# Editing a minibinder against an RsiV family protein

The target was an RsiV family protein from Clostridiaceae.

Target sequence: MKNMKEKYEDIRIPNRLDQVVNETIRNFEREKKLNKNMMIMKRLGIGTTAAAMALTLGINTNQVFAENLESIPVVGGIVKVINFQNYTVNDGNKNADINVPNVQGLKNNDLQLSMNNQFIEDGKALYNKIIDSNGKISINSNFKIITDNDKYLTIKVETSEVEASGYNTVKYYTIDKEKQCVLTLEGLFEGTNYVDVISSNIKEQMREQMKNDKNKLYFIDDENIDNSDFEKIDKNQNFYINNNGEIVISFDEYEVAPGYMGVVEFTIPNSVINSIK

Starting binder sequence: SSIYDVILDIIQSNAEEFERLYREALKMEPEERRRELIAVEARVIANIGILEILDNIMRHEEDEELRKRAVKRIWKLHNRLRRLKEEIKAALA

Predicted complex (target, then binder):
Amino acid sequence: MKNMKEKYEDIRIPNRLDQVVNETIRNFEREKKLNKNMMIMKRLGIGTTAAAMALTLGINTNQVFAENLESIPVVGGIVKVINFQNYTVNDGNKNADINVPNVQGLKNNDLQLSMNNQFIEDGKALYNKIIDSNGKISINSNFKIITDNDKYLTIKVETSEVEASGYNTVKYYTIDKEKQCVLTLEGLFEGTNYVDVISSNIKEQMREQMKNDKNKLYFIDDENIDNSDFEKIDKNQNFYINNNGEIVISFDEYEVAPGYMGVVEFTIPNSVINSIK
Amino acid sequence: SSIYDVILDIIQSNAEEFERLYREALKMEPEERRRELIAVEARVIANIGILEILDNIMRHEEDEELRKRAVKRIWKLHNRLRRLKEEIKAALA
């Protein structure tokens, strides 16, 4: 926290950042009043080392409950995602609007702390990329909740980096609210057969799309096989669970298709995968 | 023999040169290495930008065979240069 705050104060801070900070503080104070048992501060932002002092803007400070919280029933409030911190830079050659999410209200305080520390470190990394750049650079990072039901919470983090040109990536973080864990694609299945099953289904969808829409193009089934065409998803391919409980596989720009296709997604029918879960 | 093929041939030649310059930079003394890696990175980024512009132009190309051929070349070069960019960033860390 302290190192982040020092760098932040060395850079001119726009009024939008003040609004985000003040809104975050008000939300935290409201939560604190309504739910004292939702004490998330000690593990968040203290972290290890001086990065502990990369602790939140006073919002998530200073609550001592590490071992005690593990032994005390946690009465959860409403799980929500707030904008914890915003990095804004606008100095002609360098532009940034980096929003750092923070998960509040999880029953598993260790998970909440771990996730929030990761979001903070990712935000710092993007900020440092701006500061360390020798040329024109623009970074926009935003988040939103795309699934929030009784069983799942999915946070979408979307980052756009523009130097001489643009590049977009998307990361999904899906929390199983009952198990209080972050889901991985591998963890949803027994063994490794799911890779082949899901990959075959995706390629079937790609072929059907290309048949029906000449503007869609995926790099599969090239007669001149050169090992660059899409064959199989990664074991931990980027994915989320939609509101219908279906697995959605996500590919970044340039992963399986031309850049003009953008980020592409494929919903996997439950009928395809139910027998291998 | 299209104009896109000419441009992509140039970018492909540049990619080979950037990879060579990267390997030579790794042999340099730390301060010179850092300066050379930064210079190569800037050139890599510029060529990635050209590829992304070409990709967006090909979105509107009505000649389907030309479009498919060109965008696959763009895709391969883009992935090659992005991988090199990541290697340079790691070496600068």

All structures and binding outcomes described here were computed, and none was measured.

## Round 1: V71L

V71L, in binder helix 3, was predicted to be helpful and gave the new parent, the design on which further edits were made. Val71 had rested against target Phe219 and Pro258. With the binder repositioned, Leu71 kept Pro258 and exchanged Phe219 for target Leu217 and Tyr260. The longer side chain probably suited this hydrophobic patch better, although other contacts changed too, including a new salt bridge from binder Glu86 to target Lys129.

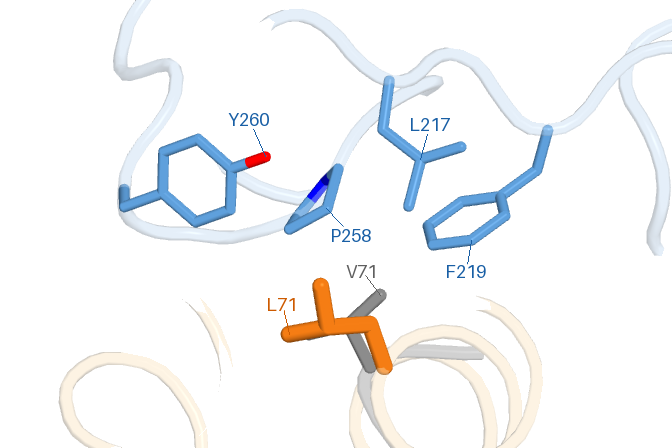
V71L is shown with the old side chain in gray, the new in orange, and target Leu217, Phe219, Pro258 and Tyr260 in blue. Here and below, any dashes link polar atoms that lie close in one sampled model; the text goes by what most predictions agree on, which may be fewer bonds.

## Round 2: A93I

A93I left computed binding about the same and was not kept. Ala93, the binder's last residue, had grazed target Asp132, while isoleucine found no steady partner. The chain end apparently contributed little.

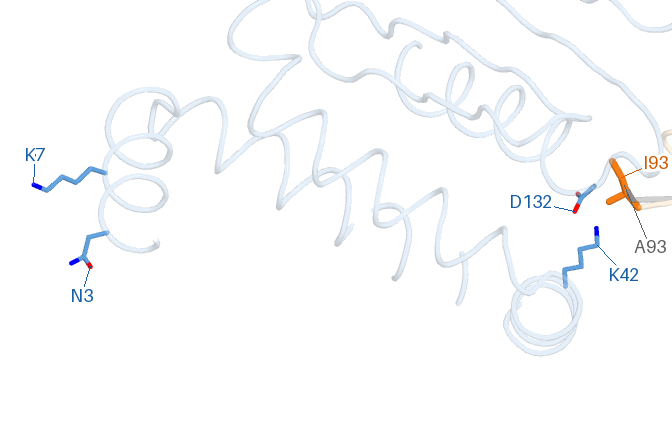
A93I is shown with target Asn3, Lys7, Lys42 and Asp132.

## Round 3: L71K

With L71K, computed binding went down sharply, so leucine stayed. The variant could not be placed reliably, leaving its contacts unknown. Burying a charge among target Leu217, Pro258 and Tyr260, where leucine had sat, was probably too costly.

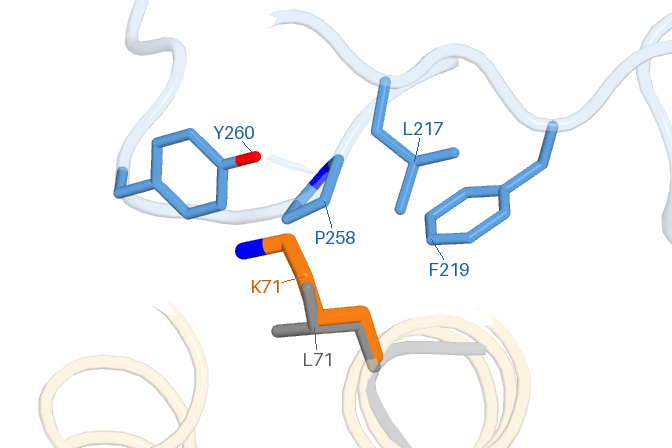
L71K is laid onto the parent's pose beside target Leu217, Phe219, Pro258 and Tyr260.

## Round 4: E52I+R59D+E86D

E52I+R59D+E86D came out far behind in the prediction and was dropped. In the parent, Glu52 and Arg59 of helix 2 lay against target Ser165 and Tyr260, respectively, and Glu86 of helix 3 paired with target Lys129. The variant had no dependable binding geometry, and the loss could not be assigned to any one edit.

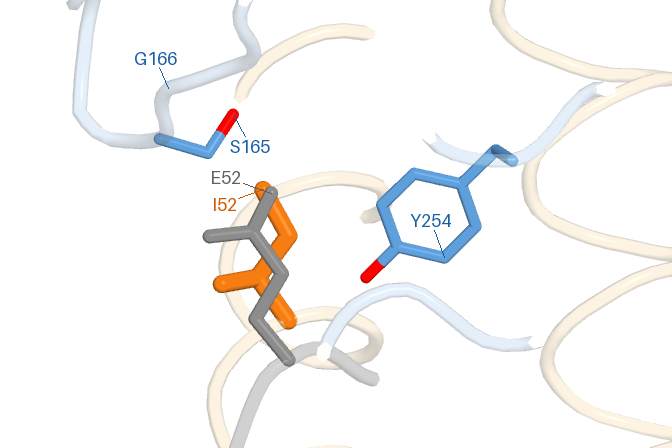
E52I is shown with target Ser165, Gly166 and Tyr254.

## Round 5: L71F

The modelled interface deteriorated with L71F, and the parent stood. Phenylalanine kept leucine's partners and added target Phe219, but the binder moved. Its Arg67 lost a hydrogen bond to the backbone of target Lys214, and its Glu86 parted from target Lys129. The ring may have been too bulky to fit without disturbing these contacts.

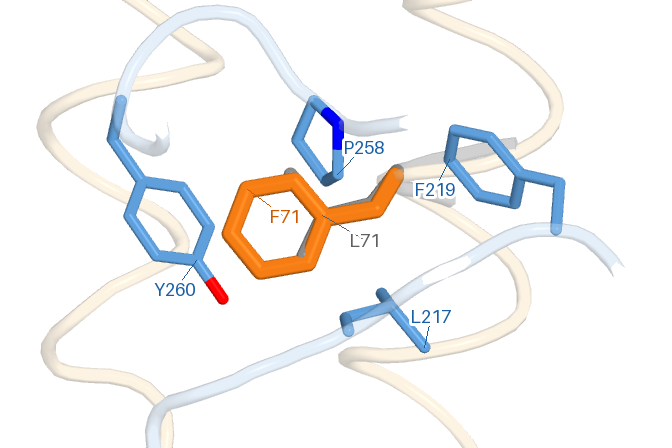
L71F is shown with target Leu217, Phe219, Pro258 and Tyr260.

## Round 6: I48L+K72R+K76I

Computed binding went up greatly with I48L+K72R+K76I, and all three edits were carried forward. Binder position 48, in helix 2, only brushed target Ser165 before and after. In helix 3, Lys72 had lain against target Phe219 and formed salt bridges with target Asp226 and Asp229. Arg72 kept Phe219 and Asp229 but switched from Asp226 to target Asp222, both pairing with it and resting on it. Binder Lys76 had also paired with Asp226, whereas Ile76 only skimmed that residue and target Ser228.

Arginine's broad guanidinium group plausibly suited this acidic loop, but the binder also moved, and none of the edits was tested alone.

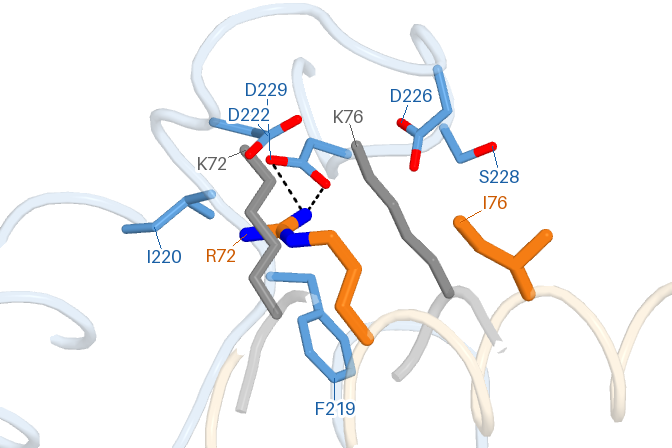
K72R+K76I is shown with target Phe219, Asp222, Asp226, Ser228 and Asp229.

## Round 7: E41R

E41R, in helix 2, was predicted to be harmful and was set aside. Glu41 had hydrogen-bonded to target Asn134 while lying near the like charge of target Glu163. Arg41 made only slight contact with Asn134, and the displaced binder lost its salt bridges from Glu86 to target Lys129 and from Lys89 to target Glu163. These losses may have outweighed any relief from repulsion.

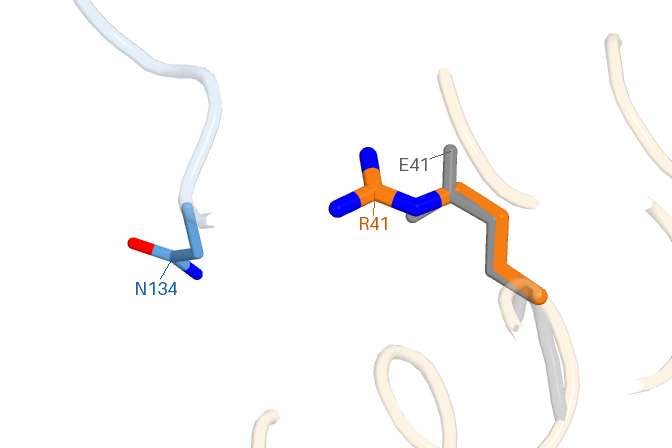
E41R is shown beside target Asn134, with the parent laid onto the new pose.

## Round 8: R43E

R43E, also in helix 2, came out behind in the prediction and was discarded. Neither side chain touched the target consistently. The binder changed position, but the contacts did not explain the result.

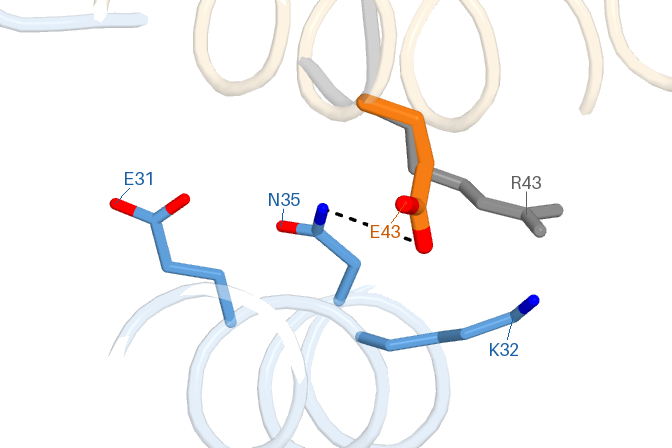
R43E is shown with target Glu31, Lys32 and Asn35, the parent being laid onto the new pose.

## Round 9: E41Q

Computed binding went down with E41Q, so glutamate remained. Gln41 lost the hydrogen bond to target Asn134 and found no lasting replacement. As with arginine, the binder moved, its Glu86 separated from target Lys129, and its Lys89 approached that same positive residue. Since glutamine nearly matches glutamate in size, the negative charge appeared to matter.

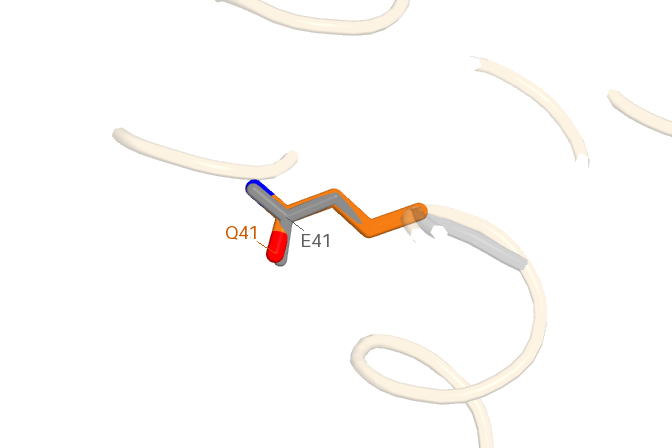
E41Q is shown with the parent laid onto the new pose and no target residue near enough to draw.

## Round 10: N56G

N56G was predicted to be harmful and was not adopted. Binder Asn56 had lightly touched target Tyr260, and glycine made no steady contact. Beyond that small loss, glycine's flexibility may have destabilized helix 2.

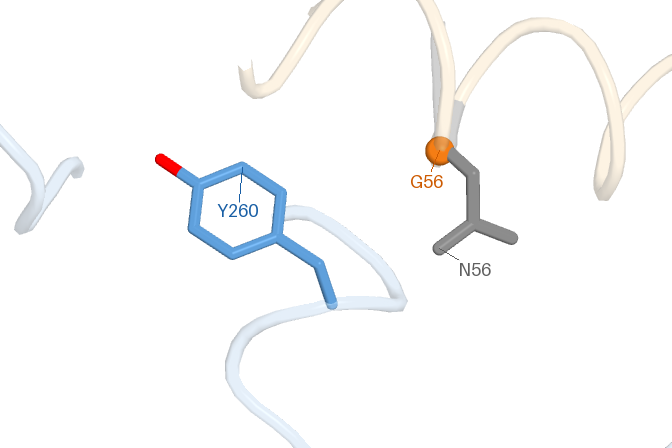
N56G is shown with target Tyr260.

## Round 11: K85L

K85L, in helix 3, made the modelled interface deteriorate, and lysine was retained. Its salt bridge with target Glu163 gave way to a glancing contact as the binder shifted. Leucine cannot complement a carboxylate, which likely accounted for the decline.

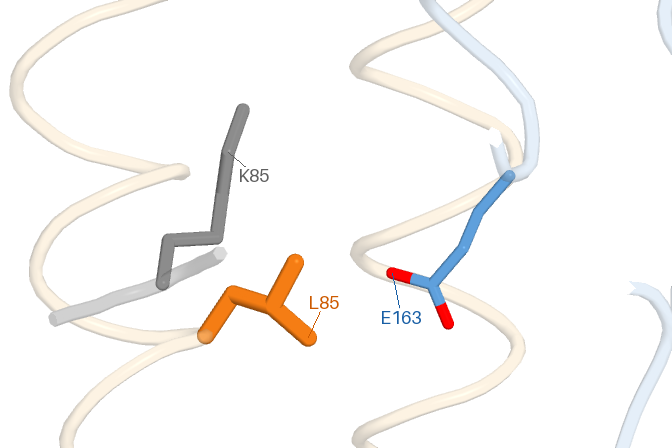
K85L is shown with target Glu163.

## Round 12: D55I

D55I, in helix 2, fell far behind the parent in the prediction and was rejected. Asp55 had hydrogen-bonded to the backbone of target Gly259 and Tyr260. Isoleucine's side chain cannot form such bonds, which may be why no reliable arrangement of the complex emerged.

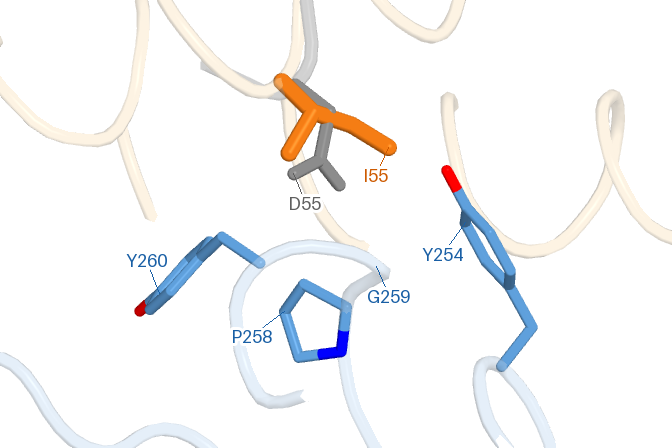
D55I is laid onto the parent's pose beside target Tyr254, Pro258, Gly259 and Tyr260.

## Round 13: R59E

R59E lowered computed binding, leaving the parent unchanged. Both side chains leaned on target Tyr260, and in the altered pose binder Arg67 even gained a hydrogen bond to it. The contacts offered no clear explanation, though added negative charge may have been unfavorable against a largely acidic site.

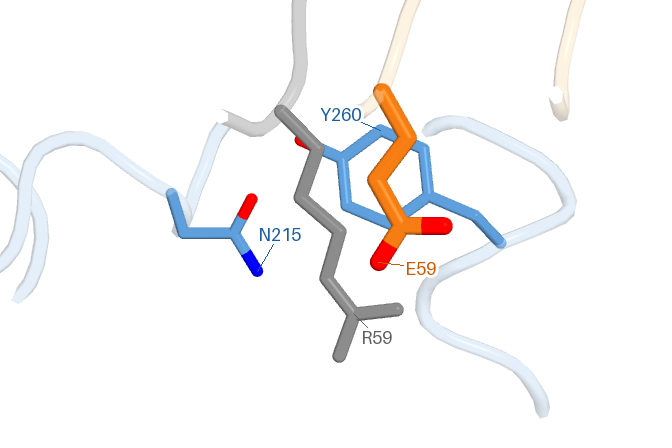
R59E is shown with target Asn215 and Tyr260.

## Round 14: E52N

The modelled interface improved with E52N, which became part of the parent. Glu52 had hydrogen-bonded to target Ser165 and the backbone of target Gly166. After a shift in pose, Asn52 simply rested against Ser165. Lost hydrogen bonds did not explain a gain, but a shorter, neutral polar group may have been cheaper to withdraw from water.

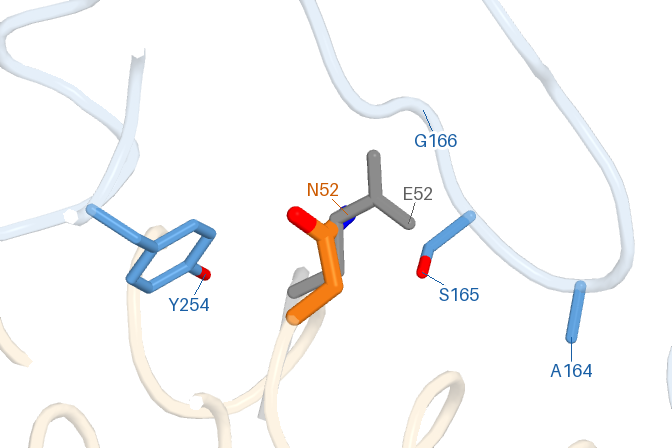
E52N is shown with target Ala164, Ser165, Gly166 and Tyr254.

## Round 15: I7W+R34K+R72N

I7W+R34K+R72N was predicted to be harmful, and none of its edits was kept. Binder position 7, in helix 1, had no steady target contact either way, while R34K, in helix 2, removed a faint contact with target Asn134. Asn72 still met target Phe219 and hydrogen-bonded to target Asp222, but lacked arginine's salt bridges to Asp222 and Asp229. Their loss was a plausible cause, although R72N was not isolated.

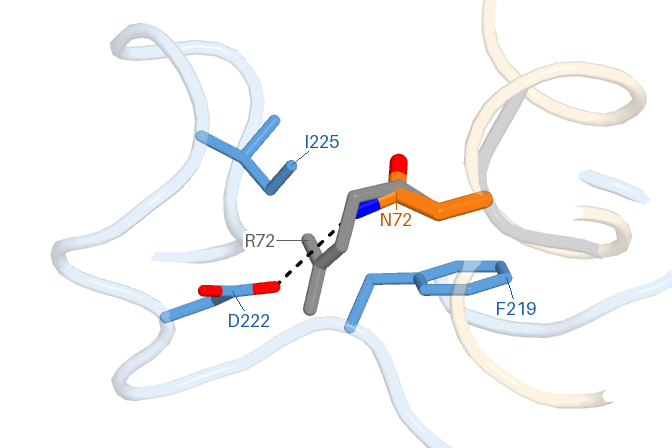
R72N is shown with target Phe219, Asp222 and Ile225, the parent being laid onto the new pose.

## Round 16: E41Q

On the parent now carrying Asn52, E41Q sent computed binding down steeply and was not kept. Glu41 had sat near target Glu163, whereas Gln41 just reached target Asn134. Binder Asn52 gained hydrogen bonds to target Ser165 and Tyr254, and binder Lys85 gained a salt bridge to target Glu161. These seemingly favorable changes left the large loss unexplained.

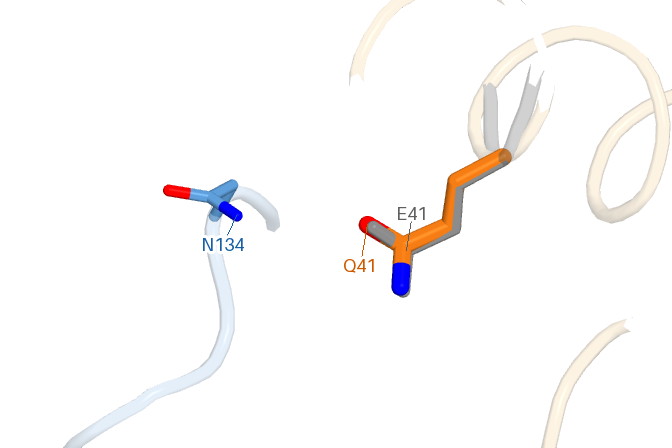
E41Q is shown beside target Asn134, with the parent laid onto the new pose.

## The final design: I48L+E52N+V71L+K72R+K76I

The best design overall came from round 14. It was far ahead of the start in the prediction, and its interface was modelled with confidence.

Final binder sequence: SSIYDVILDIIQSNAEEFERLYREALKMEPEERRRELIAVEARVIANLGILNILDNIMRHEEDEELRKRALRRIWILHNRLRRLKEEIKAALA

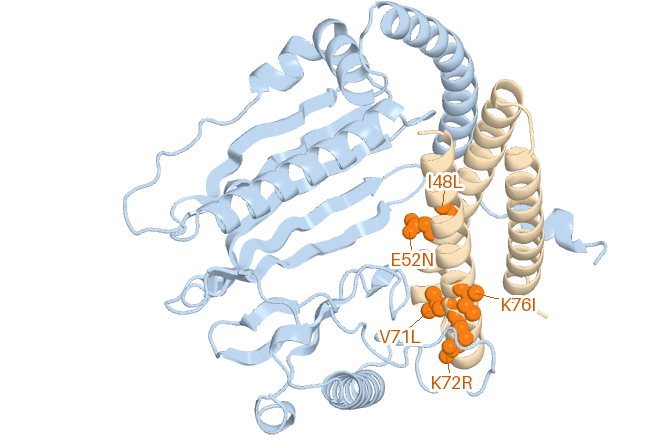
The final complex is shown with the target in pale blue, the binder in pale orange, and the side chains that differ from the start as orange spheres.

## What this target wants from a binder

The predictions favored an interface carried by binder helices 2 and 3. At position 71, facing target Leu217, Pro258 and Tyr260, leucine did better than the smaller valine or the larger phenylalanine. Nearby, Asp55 supplied hydrogen bonds to the target backbone, and Arg59 lay against target Tyr260. Binder Trp75, His78 and Asn79 met target Tyr254, and binder Arg82 met target Tyr167, but these positions were never varied.

Positive side chains were favored opposite the target's acids: binder Lys85 at Glu163 and, on the evidence of combined edits only, binder Arg72 at Asp222 and Asp229, accompanied by binder Leu48 and Ile76. Neutral asparagine was preferred to glutamate at position 52, yet position 41 did best as glutamate despite a neighboring like charge.

The single edits most clearly to avoid, according to the predictions, were lysine at binder position 71, isoleucine at 55 and glutamine at 41. Arginine at 41, glutamate at 43 or 59, glycine at 56 and leucine at 85 were also disfavored.